A phenylalanine sits on a loop of the target, its greasy ring sharing the site with a glutamate, a lysine and a tyrosine. The target is the 1,4-alpha-glucan branching enzyme from Halorubellus, or possibly one domain of it, and the binder is a helical miniprotein of 68 residues.

Target: MSRTVLPSGGQGDATTNHEAIRRWAAARDATPARAGPNAEGVLRFTFPDTDRFAAITWSEFFATFERERLAFVYEPTDDASRFYKFVDRDAV

Starting binder: MFTKEEKKIIKILMKSSKLSRKDAIKVLNVLREYKKNGTPEKEVKNFIEQQLGLKKSEFNFLLRYVMQ

Computed backbone of the complex, before any changes:
């Protein structure tokens, strides 16, 4: 289990495991999306009670995730938390 | 204790991004660290864009907080 110290002084988990990210999203009914137009947008998730966004497939999500060498930081102790952050994999 | 500006950021995140107060504070603390560490503007913008539902003025407010 990889751990990243959050700026608030708490611990968050960092992962590059695709299945773990899918499970995190499924627990929150979140779907993969982009924040901006086309392939130039940043990766994000859409939650059920938020604005509609350009949905993408998990295949496209993870292709971008790997191409940009990202890691996924999330709150491991609160399964209702929607906090997340993408960071440079080399900074983990 | 949060400054007036930081309290506004928390309110924006809770209202516009639908975050709990606890999660909004986590996001604020990331922004505080970016400000402290002089994080490159592109990285800051990417993080703020992940925070969903922000109007252009709200996005710019958060960005200015970090970059000033």
């Amino acid at each position: 289990m990889s751990r990243t110290v959050l700026p608030s002084g708490g611990q968050g988990d960092a992962t590059t495991n695709h299945e773990a990210i899918r499970r995190w999203a499924a627990a929150r009914d979140a779907t993969p999306a982009r924040a901006g137009p086309n392939a130039e947008g940043v990766l994000r998730f859409t939650f059920p009670d938020t604005d509609r966004f350009a949905a993408i497939t998990w295949s496209e999500f993870f292709a971008t995730f790997e191409r940009e060498r990202l890691a996924f930081v999330y709150e491991p102790t609160d399964d209702a938390s929607r906090f997340y952050k993408f960071v440079d994999r080399d900074a983990v | 204790m949060f400054t007036k500006e930081e309290k506004k950021i928390i309110k924006i995140l809770m209202k516009s991004s639908k975050l709990s107060r606890k999660d909004a504070i986590k996001v604020l603390n990331v922004l505080r660290e970016y400000k402290k560490n002089g994080t490159p503007e592109k990285e800051v913008k990417n993080f703020i864009e992940q925070q969903l539902g922000l109007k252009k003025s709200e996005f710019n407010f958060l960005l200015r907080y970090v970059m000033q």

That ring is the target's Phe83. The binder's second helix lies over it, while the third meets the target's Val42, Tyr84 and Lys85. All structures here are predictions, and every verdict on binding comes from assessing those computed interfaces, with nothing measured. Each candidate adds its swaps to the current lead, initially the starting binder.

The first candidate is K26T/E33V. The binder's Lys26 lies against the target's Phe83 and forms a salt bridge with its Glu75, while binder Glu33 touches target Pro7. By the model, the candidate is far less likely to bind, and it has no reliable pose. Threonine is short and uncharged, so it probably cannot do either of lysine's jobs, though Val33 may share the blame.

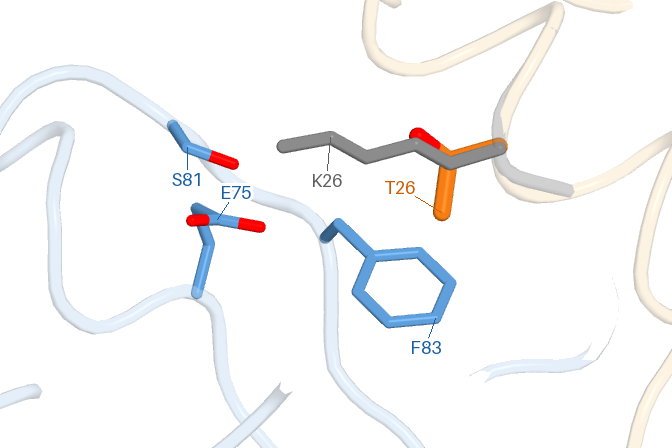
K26T laid onto the starting pose near the target's Glu75 and Phe83, with the old side chain gray, the new one orange and target residues blue. These views use one predicted model apiece and draw its polar contacts as dashes; the discussion ignores those that don't recur across predictions.

K26L/F47M changes the same lysine along with the binder's Phe47, which rests on target Lys85 from the third helix. Binding becomes less likely in the model. Leu26 still presses against Glu75 and Phe83, and Met47 against Lys85, but the salt bridge and Glu33's contact with Pro7 are gone. Hydrophobic bulk may replace only part of what lysine offers.

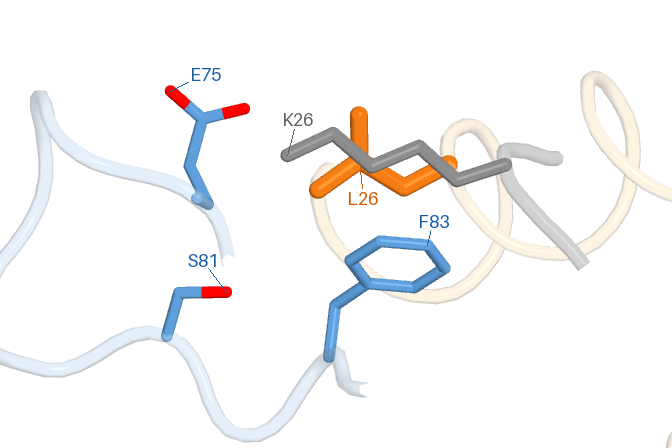
K26L with the target's Glu75, Ser81 and Phe83.

E49Q/Q50E moves a negative charge one step along the third helix, where binder Glu49 touches target Val42 and binder Gln50 touches target Tyr84. The model rates this candidate less likely to bind. It cannot be placed with confidence, so no contacts explain the drop.

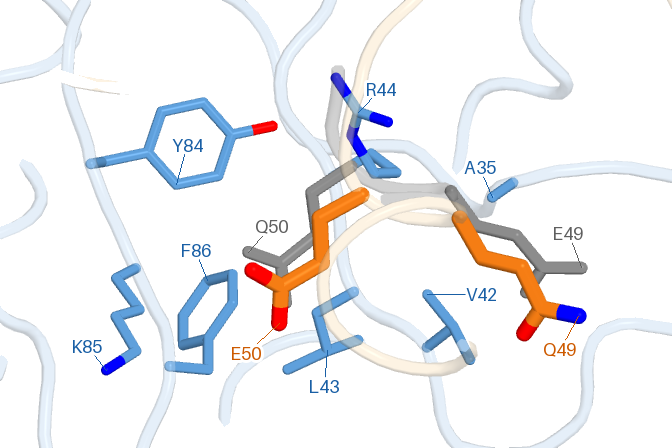
E49Q/Q50E near the target's Val42, Arg44 and Tyr84.

Q50E/L52Y pairs that glutamate with a swap at the binder's Leu52, a loop residue leaning on the target's Arg44 and Phe53. It is predicted to be less likely to bind, and its pose is uncertain. Glutamate lacks glutamine's hydrogen-bond donor, a possible common cause for both Q50E results.

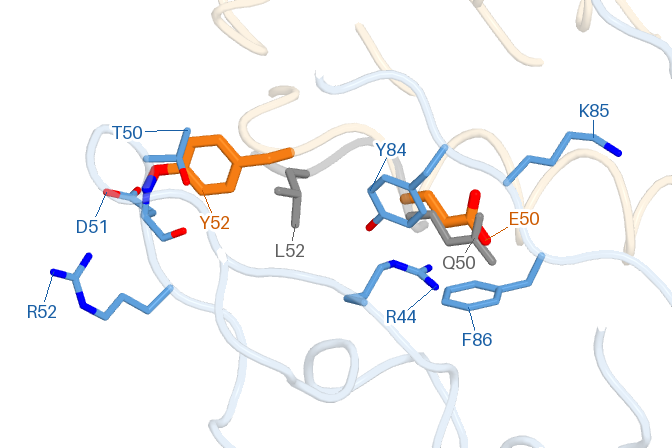
Q50E/L52Y near the target's Arg44, Thr50 and Tyr84.

N29E/Y34E puts two acids on the second helix. Binder Asn29 touches target Ser8, and binder Tyr34 both rests on and hydrogen-bonds to target Lys85. The modelled chance of binding is about the same, and the lead stays. Glu29 finds no stable partner and Glu34 only grazes Lys85, suggesting that the original contacts are dispensable.

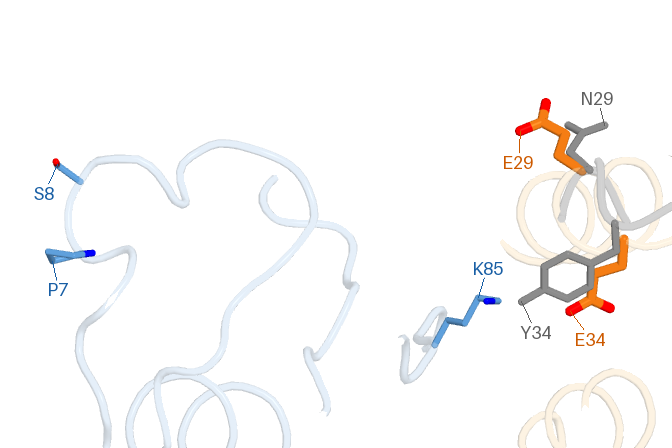
N29E/Y34E with the target's Pro7, Ser8 and Lys85.

F47G/Q50V shrinks the binder residues that meet the target's Lys85 and Tyr84. The model finds it much less likely to bind and gives no dependable pose. Glycine removes a packing surface and tends to loosen helices, while valine cannot hydrogen-bond through its side chain; either could matter.

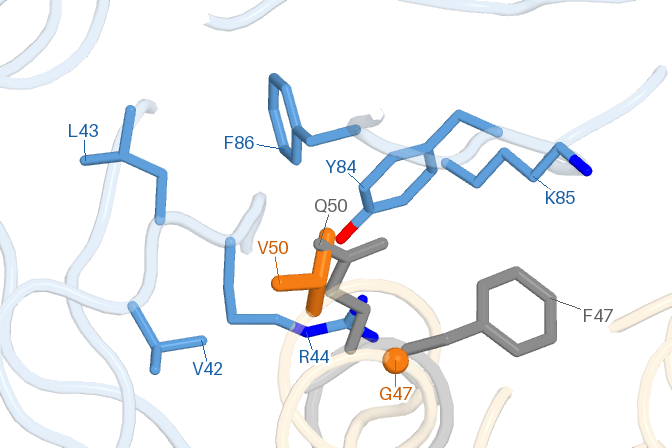
F47G/Q50V near the target's Tyr84, Lys85 and Phe86.

In L52G/K56P, the binder gives up the leucine against target Arg44 and Phe53, plus a fourth-helix lysine with no lasting target contact. This candidate is more likely to bind, by the model, and becomes the current lead. Gly52 merely brushes the leucine's partners, Pro56 stays clear of the target, and Glu33 leaves Pro7. With no contact gained at either swap, the benefit may lie in how the loop turns into the fourth helix.

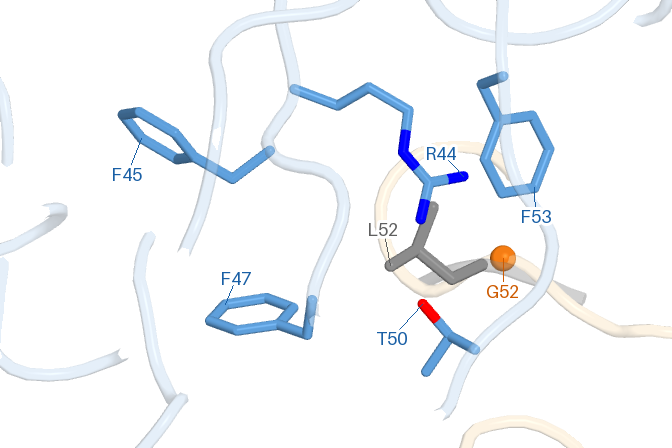
L52G with the target's Arg44, Thr50 and Phe53.

Next comes K22R/Q50N. In the current lead, binder Lys22 forms a salt bridge with target Asp78, and Gln50 lies on target Tyr84 and hydrogen-bonds to its backbone. The predicted likelihood of binding falls. Arg22 keeps the bridge, while Asn50 touches and hydrogen-bonds to both Arg44 and Tyr84, reaching the tyrosine through its own backbone. The shorter amide may fit less well, but the contacts show no clear cause.

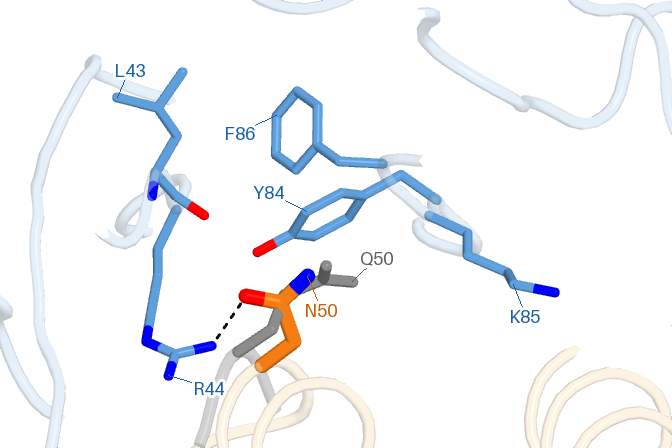
Q50N with the target's Arg44, Tyr84 and Lys85.

L19Y/N29H replaces the binder's Leu19, a loop residue grazing target Arg82, and Asn29, which now touches target Pro7 and hydrogen-bonds to its backbone. The result is less likely to bind in the model. Tyr19 gains nothing, His29 loses the contact, and a backbone hydrogen bond to target Arg44 passes from binder Glu49 to Gln51. Since Glu29 also lacked a partner at no apparent cost, that loss is a weak explanation.

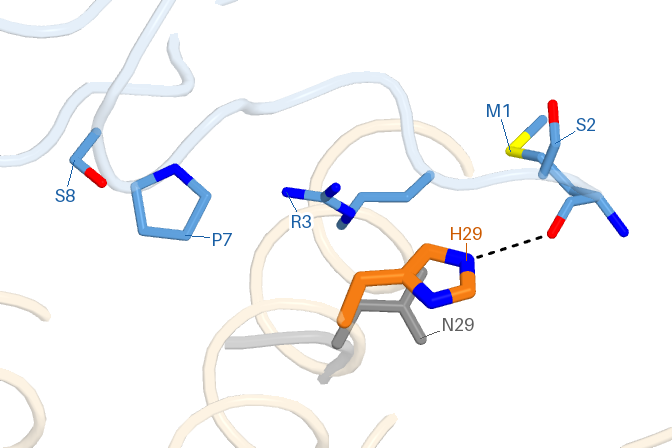
N29H with the target's Arg3, Pro7 and Ser8.

K55T/F59I alters a loop lysine and a fourth-helix phenylalanine of the binder, neither in steady contact with the target. By the model it is far more likely to bind, and it takes over as the current lead. The new residues also stay off the target, but things change around its Arg44: binder Asn46 gains a hydrogen bond to it and Gln50 settles against it, while Glu49's backbone bond disappears. The pair may reseat the third helix from within the binder.

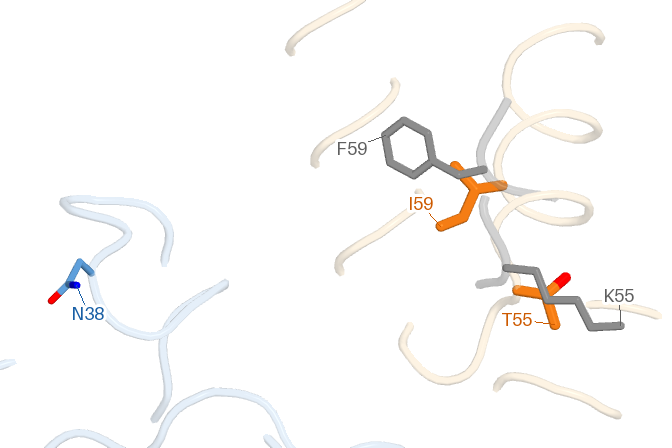
K55T/F59I with the target's Asn38.

D23I/Q50I makes two polar positions hydrophobic. The binder's Asp23, on the second helix, hydrogen-bonds to target Ser81 and the backbone of Arg82; Gln50 lies against Arg44 and Tyr84 and bonds to the latter's backbone. Binding is now much less likely by the model, with no trustworthy pose. Isoleucine's side chain can make none of these hydrogen bonds, a plausible cause.

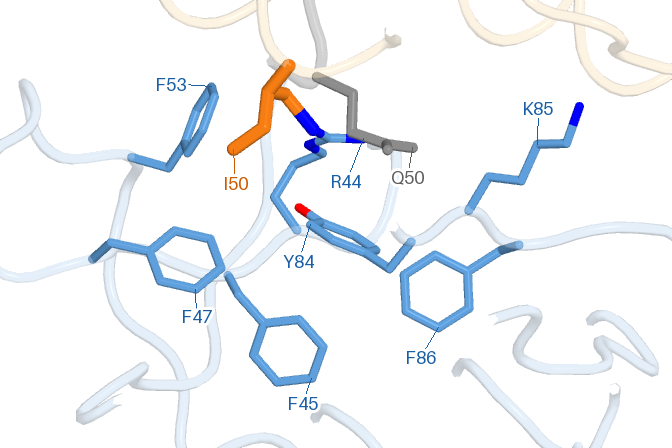
Q50I near the target's Arg44, Phe53 and Tyr84.

M1P/K8E changes the binder's first residue and a lysine in its first helix, both without regular target contacts. The model judges it more likely to bind, making it the current lead. Neither new residue engages the target, and binder Lys18 loses a contact with target Asp49, so the interface does not account for the gain.

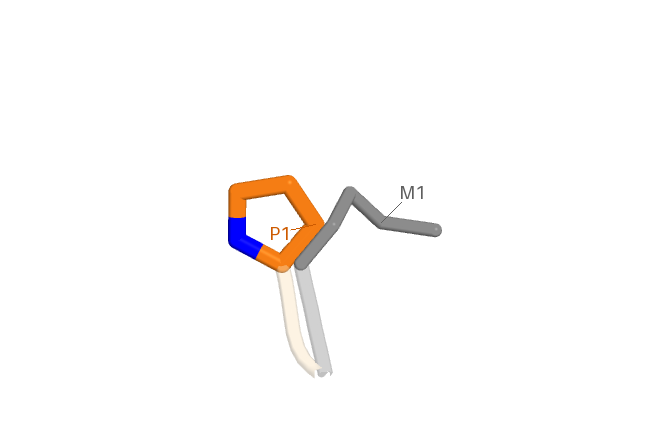
M1P, with no target residue close enough to be drawn.

S17L/F47Q swaps the binder's Ser17, a first-helix residue skimming target Thr50, and its Phe47, which rests on target Lys85. This candidate is predicted to be far less likely to bind, and its placement is unreliable. Methionine, glycine and glutamine at position 47 have all accompanied a drop, hinting that the ring is useful against lysine's hydrocarbon stem.

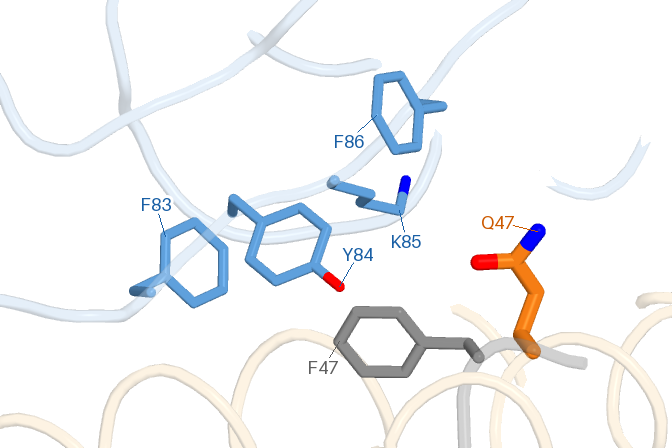
F47Q laid onto the current lead's pose near the target's Phe83, Tyr84 and Lys85.

K22R/Q50Y changes binder Lys22, now only glancing off target Asp78, and Gln50, which sits against target Arg44 and Tyr84. The modelled chance of binding drops sharply, and no convincing pose emerges. Tyrosine may be too bulky to reproduce glutamine's bond to the target backbone, although arginine's part cannot be separated out.

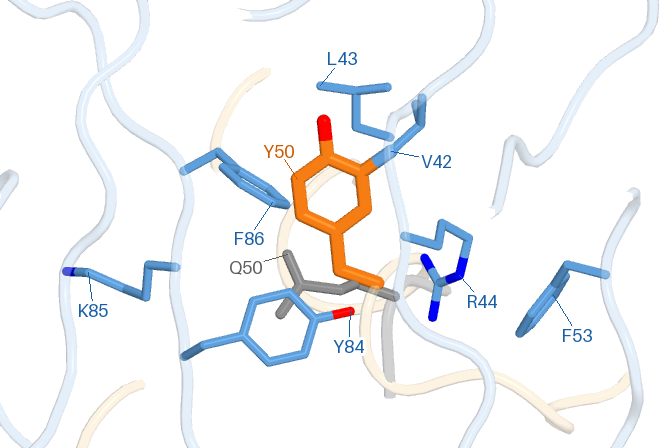
Q50Y near the target's Arg44, Phe53 and Tyr84.

K22D/G52R reverses the binder's charge beside target Asp78 and enlarges the loop glycine that brushes target Phe53. The model makes it far less likely to bind. Arg52 spreads over the target's Phe47, Thr50 and Phe53 and hydrogen-bonds to Thr50, but binder Lys18 loses its hold on that threonine, and Asp22 sits close to Asp78. Repulsion between the acids, or the loss of a flexible glycine, may outweigh the added contacts.

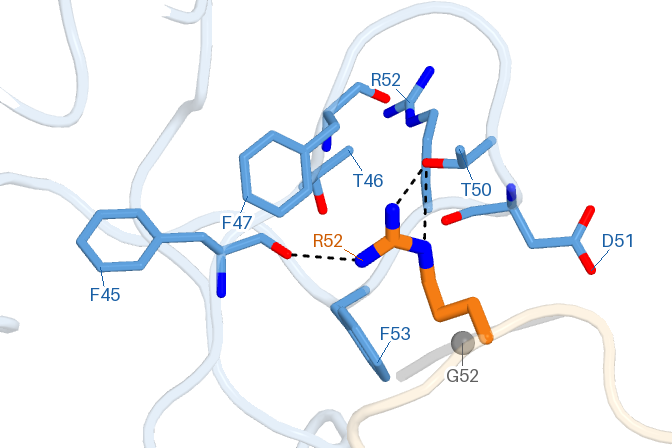
G52R with the target's Phe47, Thr50 and Phe53.

S17D/N46P replaces the binder serine skimming target Thr50 and the third-helix Asn46, which hydrogen-bonds to target Arg44 through both backbone and side chain. It is much less likely to bind, according to the model. The pose shifts: Asp17 forms a salt bridge with Arg44 and reaches the target's Phe47 and Arg82, and binder Lys18 and Leu19 gain contacts. However, Pro46 only grazes target Val42, and Gln50 leaves Arg44. Proline probably disturbs the helix as well as removing asparagine's bonds.

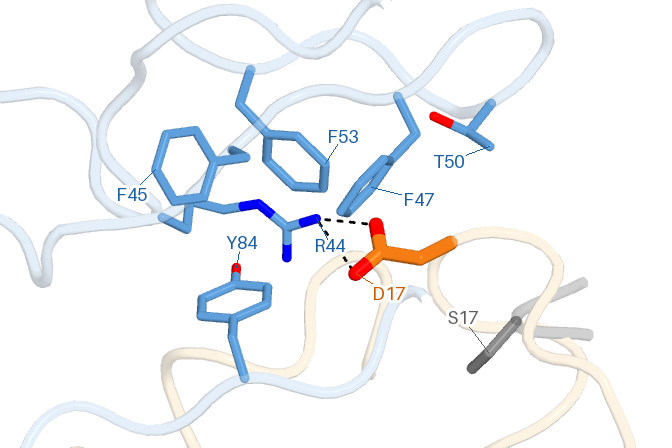
S17D with the target's Arg44, Phe47 and Thr50.

The best design overall carries M1P/K8E/L52G/K55T/K56P/F59I. By the model it is far more likely to bind than the starting binder, and its interface is predicted with confidence.

Final binder: PFTKEEKEIIKILMKSSKLSRKDAIKVLNVLREYKKNGTPEKEVKNFIEQQGGLTPSEINFLLRYVMQ

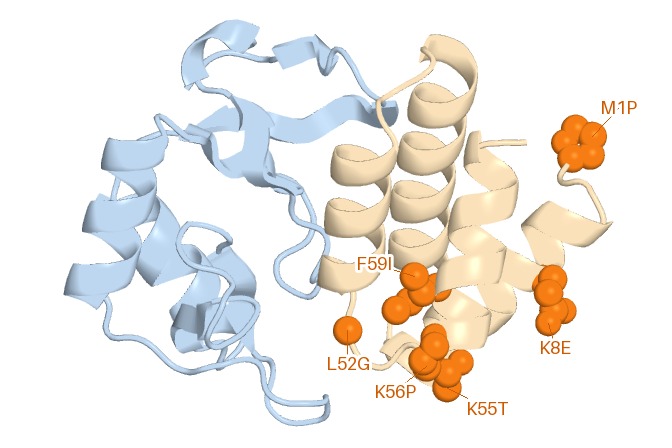
The final complex, with the target pale blue, the binder pale orange and side chains that differ from the start as orange spheres.

What does this target want? Swaps came in pairs, so individual preferences are inferences. On the binder's second helix, the predictions favor an aspartate at 23 to hydrogen-bond with the target's Ser81 and Arg82 backbone, and a long, positive side chain at 26 to cover Phe83 and pair with Glu75. Binder Val30 adds hydrophobic contact with target Phe83 and Lys85, and binder Lys18 rests on target Thr50, though neither was varied. Positions 29 and 34 look more forgiving.

On the third helix, they favor asparagine at 46 for the target's Arg44, an aromatic ring at 47 for its Lys85, and glutamine at 50 for its Arg44 and Tyr84; every candidate that replaced this glutamine fared worse. They disfavor an acid facing target Asp78, proline at binder position 46 and bulky additions at 52. The predicted gains all came from swaps with little or no target contact, so the model favors keeping these anchors and tuning the scaffold around them.